Researcher: The target is a NUDIX domain-containing protein from Oceanospirillum.

Target sequence: MSRERIAALPVRKRKNRADEICLVTSRQHGYWMIPMGKKERKLSKADVARLEAYEEAGVLGTLSRRKCFAVNTCSGKKGKKRSVIIYPMKVRNILKRWPEKRERKRCWIPVKKLKKYLADKTLAKAISKQLI

Starting minibinder: MKIPTSSLEGNLRIMRNFAEEYDKAKSKDGKAFFASMLGFMYLVALKKHPTKKDKEKITKLYLELIPN

Predicted structure:
């Protein structure tokens, strides 16, 4: 398992509706994913998660370095194994402009629809179990 | 004037904006959040602008902005 990815799972609360998750499209194929990237030498994993949420999704929020979980899954359609370390994030701000806005779409979906939207169904299942 | 959010000047502007939000926040939770955002943007700026010259400029601003 030579591939490790660090992800943010941005969650926003809705007053009379289910909590929602922020998804973004991948740059190259346009499939839905959570914000994620490679580890960084000079940043903690929690800070990488914050960075990816900001750069990819335009989302700022709070998360705990201790409250994360890992999912072993396969990357895209090619079947390469990866480990995704996921940091749930309480959303505090949703930016109108952000670094990758021109390259990615952003959406907000209820947790129950994760399996419909996420390309990685193993990831969707694990996230759903963690949040419900 | 349009300063991209990924440029050096854009990142410095965002750092200043978060420091302003810290000053305006009335709750301890709000102040803590924007102090964290200022520190986060400092790390982002250093990652995106790795030359010694740029890092010195970023660090100088950060030290001027951090709360006591």
């Amino acid at each position: 398992m030579s591939r490790e990815r660090i992800a943010a799972l941005p969650v926003r609360k809705r007053k009379n509706r289910a909590d929602e998750i922020c998804l973004v499209t991948s740059r190259q194929h346009g499939y839905w994913m959570i914000p994620m990237g490679k580890k960084e030498r000079k940043l903690s994993k929690a800070d990488v998660a914050r960075l990816e949420a900001y750069e990819e999704a335009g989302v700022l929020g709070t998360l705990s370095r201790r409250k994360c979980f890992a999912v072993n899954t396969c990357s895209g359609k090619k079947g390469k194994k990866r480990s995704v370390i996921i940091y749930p994030m309480k959303v505090r701000n949703i930016l109108k402009r952000w670094p990758e806005k021109r390259e990615r779409k952003r959406c907000w979906i209820p947790v129950k629809k994760l399996k419909k939207y996420l390309a990685d169904k193993t990831l969707a299942k694990a996230i759903s179990k963690q949040l419900i | 004037m349009k300063i991209p959010t990924s440029s050096l000047e854009g990142n410095l502007r965002i750092m200043r904006n978060f420091a302003e939000e810290y000053d305006k926040a009335k709750s301890k939770d709000g102040k803590a959040f924007f102090a964290s955002m200022l520190g986060f943007m400092y790390l982002v700026a250093l990652k995106k602008h790795p030359t010694k010259k740029d890092k010195e400029k970023i660090t100088k601003l950060y030290l001027e902005l951090i709360p006591n």

Modeller: All structures and binding outcomes here are computed from modelled interfaces, not measured.

Researcher: The first trial is F40Y. In the starting design, our reference, binder F40 rests against target R50 and L51. What happens?

Modeller: The modelled interaction gets much weaker, and no reliable pose emerges. Tyrosine adds only a hydroxyl, so a polar group at the ring's tip may be hard to accommodate.

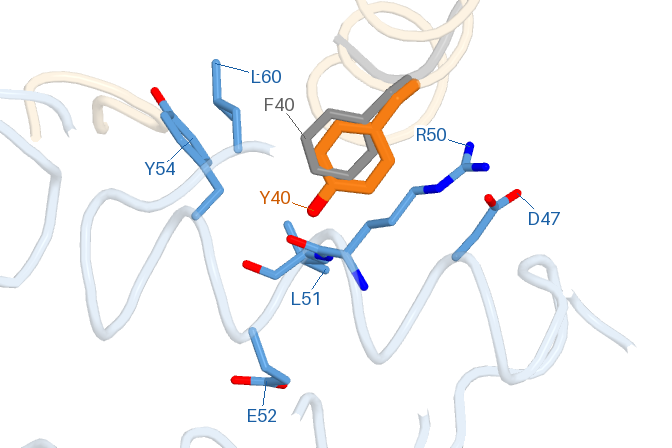
F40Y overlaid on the reference pose near target R50 and L51, with the old side chain gray, the new one orange and target residues blue. In every panel, a dashed line is a polar contact in that particular model; the text goes by what most predictions agree on, which may be fewer bonds.

Researcher: What about F33Y? Binder F33 touches target L60, G61, T62 and R92.

Modeller: It comes out behind in the prediction, with its placement uncertain. Burying a hydroxyl near target L60 could be costly.

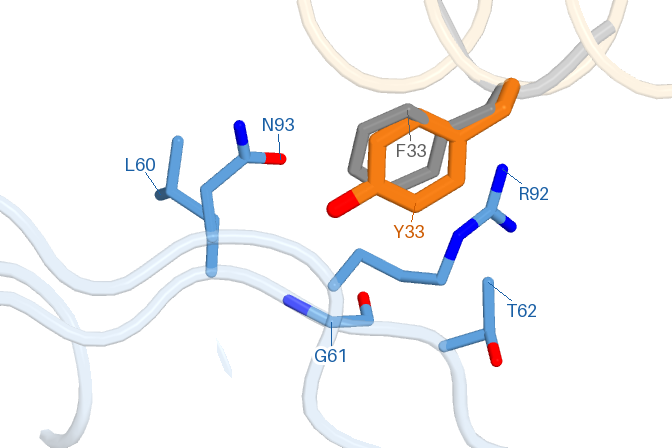
F33Y on the reference pose, beside target L60, G61, T62 and R92.

Researcher: And F40S, replacing the ring against target R50 and L51 with serine?

Modeller: The calculation disfavors it and settles on no clear pose. Serine probably offers too little nonpolar surface to cover that patch.

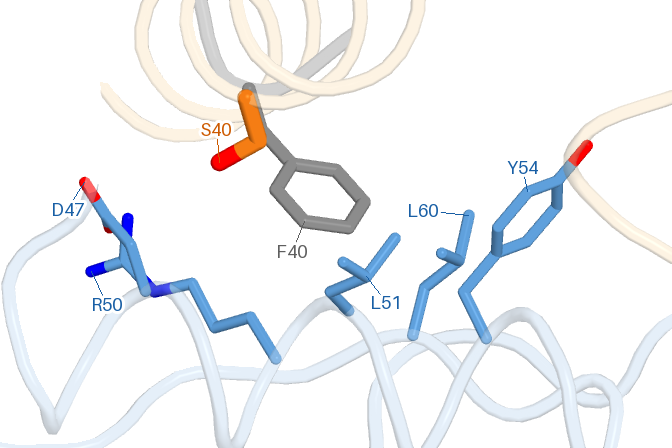
F40S on the reference pose, near target R50 and L51.

Researcher: M41A shortens a side chain in the binder's second helix that contacts target Y54.

Modeller: Predicted binding is about unchanged. Alanine makes no steady target contact, suggesting that the methionine's contact contributes little here.

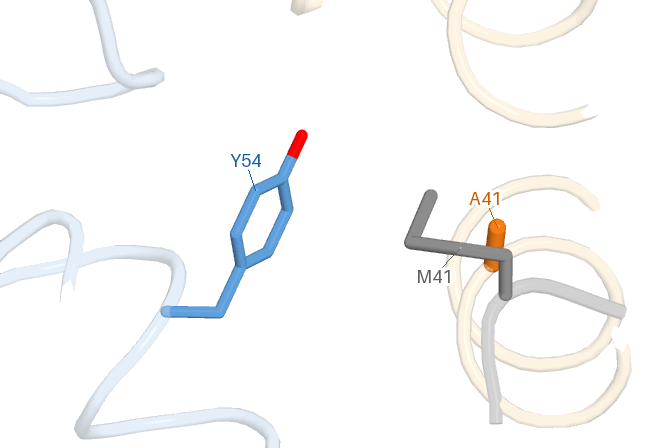
M41A beside target Y54.

Researcher: How about K47A with K48T? Binder K47 touches target L43 and forms a salt bridge with target E40, while binder K48 pairs with target E55.

Modeller: Together they are predicted to impair binding, and the pose is unresolved. Losing positive charges opposite acidic residues is a plausible cause, though neither mutation is isolated.

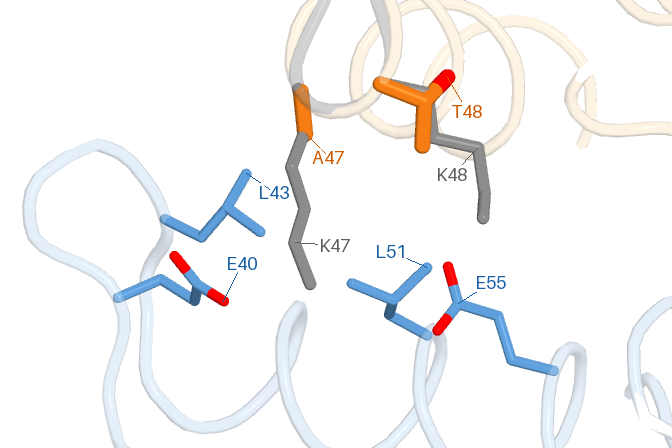
K47A and K48T on the reference pose, near target E40, L43 and E55.

Researcher: Next come F40I and L43V. Binder F40 meets target R50 and L51, whereas the binder's own L43 has no stable target contact.

Modeller: The pair comes out about level in the prediction, so the reference stays. The binder sits differently, with I40 against target D47 and V43 still making no lasting contact. Given that shift, isoleucine may not be doing the ring's job.

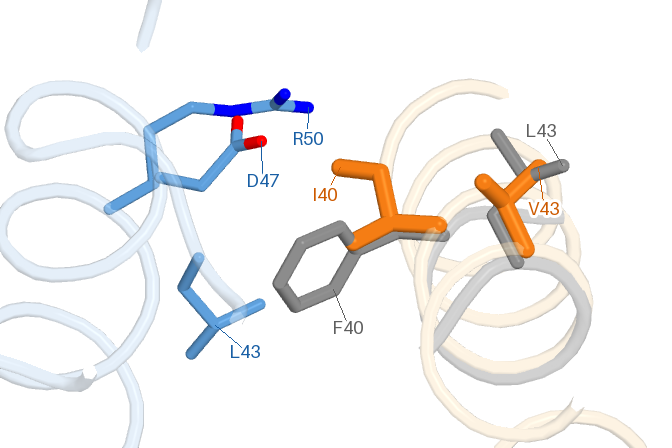
F40I and L43V near target L43, D47 and R50, with the old binder laid onto the new pose.

Researcher: What of T5S with F18G? Binder T5, in a loop, grazes target P99, and F18, in the binder's first helix, leans on target L60.

Modeller: The modelled interaction weakens, leaving no dependable pose. Glycine removes the ring and can destabilize a helix, but this trial alone cannot assign the blame.

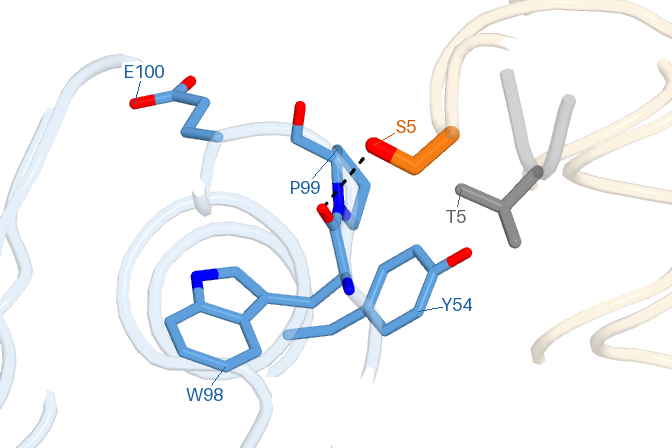
T5S with target Y54, W98, P99 and E100.

Researcher: And T5I with F40M, changing the light touch on target P99 and the ring on target R50 and L51?

Modeller: This combination is strongly disfavored by the calculation. There is no trustworthy pose, so contacts cannot explain the loss or separate the mutations.

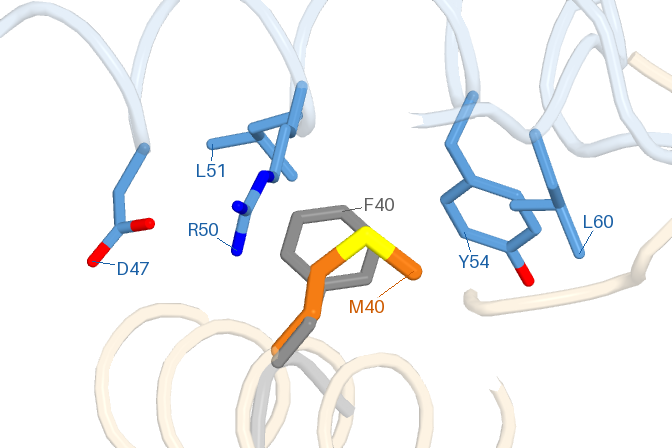
F40M on the reference pose, near target D47, R50 and L51.

Researcher: K48R keeps the charge of the binder lysine that pairs with target E55. How does it fare?

Modeller: The modelled interaction gets much stronger, and this becomes the reference. Binder R48 forms a salt bridge with target E40 instead, and binder T5 settles against target P99. Arginine's longer reach and broad charged group may allow a better seating.

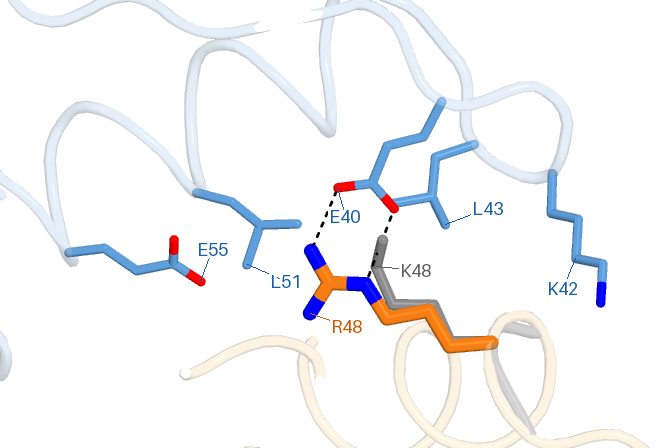
K48R near target E40, K42, L43 and E55, with the old binder laid onto the new pose.

Researcher: Then R48H replaces that arginine, bridged to target E40, with histidine.

Modeller: It falls far behind in the prediction. Binder H48 hydrogen-bonds to target E40 and touches target L43, but binder V44 and K47 lose their contacts with target L51 and L43, respectively. A shorter, mostly neutral side chain apparently cannot replace the salt bridge.

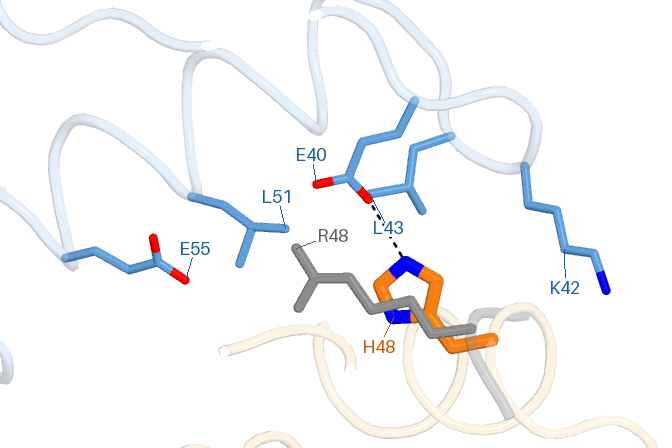
R48H near target E40, L43 and L51.

Researcher: What about F18R with F40D? In the reference, binder F18 contacts target Y54 and L60, and binder F40 contacts target D47, R50 and L51.

Modeller: They are predicted to impair binding severely, with no convincing pose. Both put charges where rings were packed, and aspartate might repel target D47, but their separate effects are unknown.

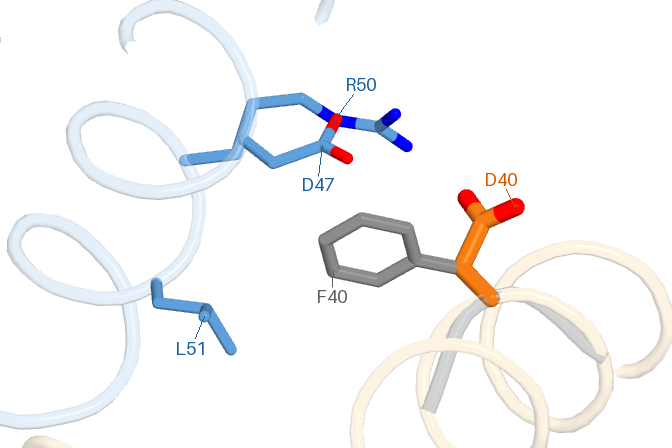
F40D on the reference pose, beside target D47, R50 and L51.

Researcher: K24V comes with K47Y. Binder K24 lies near the like-charged target R97, and binder K47 touches target L43.

Modeller: The calculation heavily disfavors the pair. Binder V24 has no consistent target contact, while Y47 lies against target K42 and L43. Those contacts don't explain so large a drop.

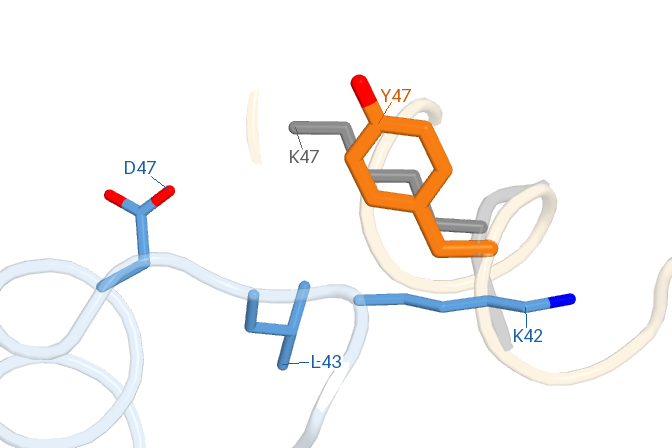
K47Y beside target K42, L43 and D47.

Researcher: And F18D alone, at the ring touching target Y54 and L60?

Modeller: The modelled interaction becomes far weaker, and the binder cannot be placed reliably. This largely nonpolar patch probably suits a ring much better than a small, charged carboxylate.

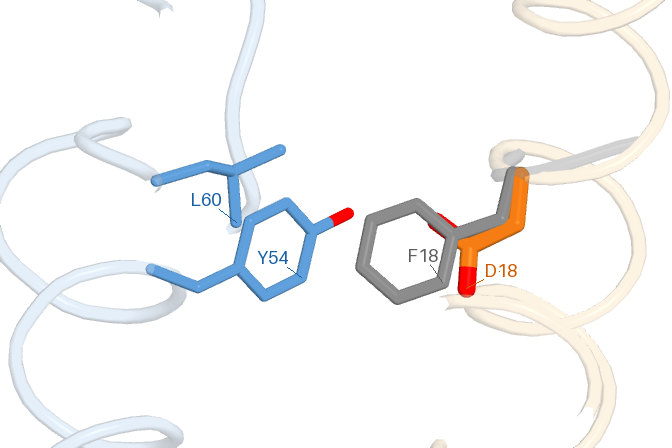
F18D on the reference pose, beside target Y54 and L60.

Researcher: F40W enlarges the ring against target D47, R50 and L51.

Modeller: It is predicted to improve binding and joins K48R in the reference. Binder W40 still covers target R50 and L51 and hydrogen-bonds to target D47. Elsewhere, binder E21 gains contact with target L95, while binder F34 leaves target L60. The indole may place its hydrogen-bond donor more suitably than tyrosine does.

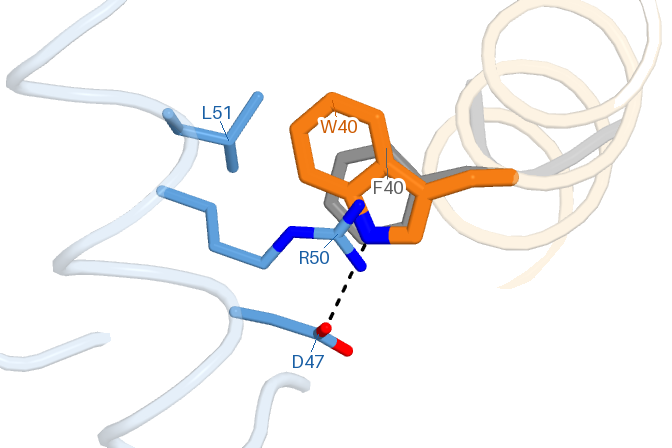
F40W with target D47, R50 and L51.

Researcher: What does T5S do by itself? Binder T5 now hydrogen-bonds to target E55 and touches both it and target P99.

Modeller: The prediction is essentially unchanged, so the reference keeps threonine. Serine retains the target E55 contacts but loses P99. Binder F34 regains target L60, and binder E21 loses target L95. The hydroxyl seems to matter more than the methyl.

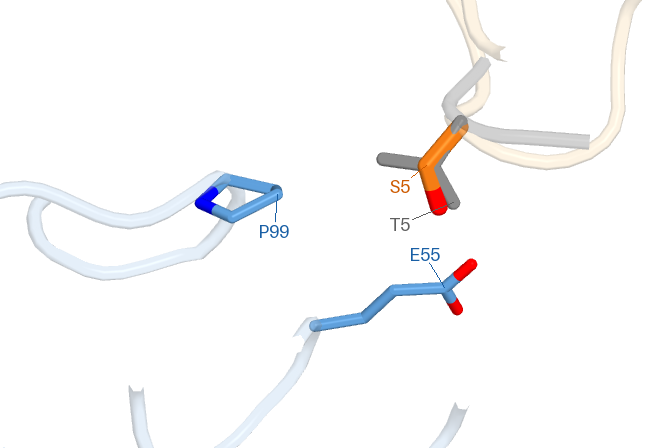
T5S beside target E55 and P99.

Researcher: And N17H with F34M? Binder N17 only brushes target Y54, and binder F34 sits against target N93 and L95.

Modeller: The pair comes out ahead in the prediction and is carried forward. Binder H17 hydrogen-bonds to target Y54 and lies against it and target R97, while binder M34 meets target L60. Binder D29 gains a salt bridge with target R92, and binder F33 and W40 add packing against target G61 and D47, respectively. Binder V44 loses target L51. Either mutation, or both, could account for the gain.

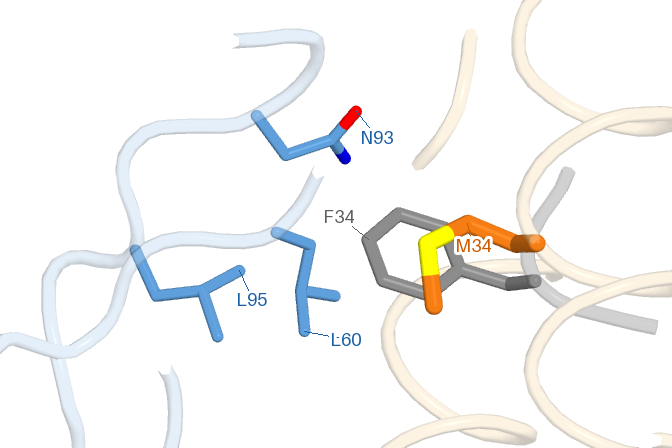
F34M near target L60, N93 and L95.

Researcher: Which design is best overall?

Modeller: The one carrying N17H, F34M, F40W and K48R. Its predicted binding is far stronger than the start's, and its interface is modelled with confidence.

Final sequence: MKIPTSSLEGNLRIMRHFAEEYDKAKSKDGKAFMASMLGWMYLVALKRHPTKKDKEKITKLYLELIPN

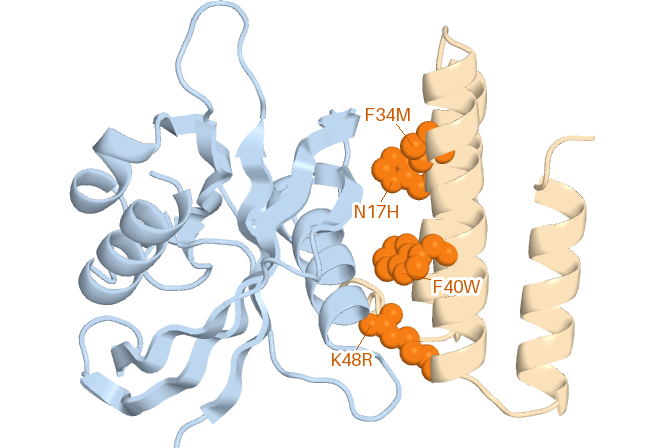
The final complex, with the target pale blue, the binder pale orange and side chains that differ from the start as orange spheres.

Researcher: So what does this target want from a binder?

Modeller: The predictions favor arginine at binder position 48, reaching target E40, and tryptophan at 40, covering target R50 and L51 while bonding to D47. Around target L60, they favor keeping binder F18 and F33. Binder H17 and M34 are favored as a pair, facing target Y54 and L60. Binder position 5 tolerates serine, and 41 tolerates alanine in the starting design.

On the binder, the calculations argue against tyrosine at 33 or 40, serine at 40, aspartate at 18 and histidine at 48. Keeping binder K47, which ends up paired with target D47, also looks prudent, although its replacements appear only alongside other mutations.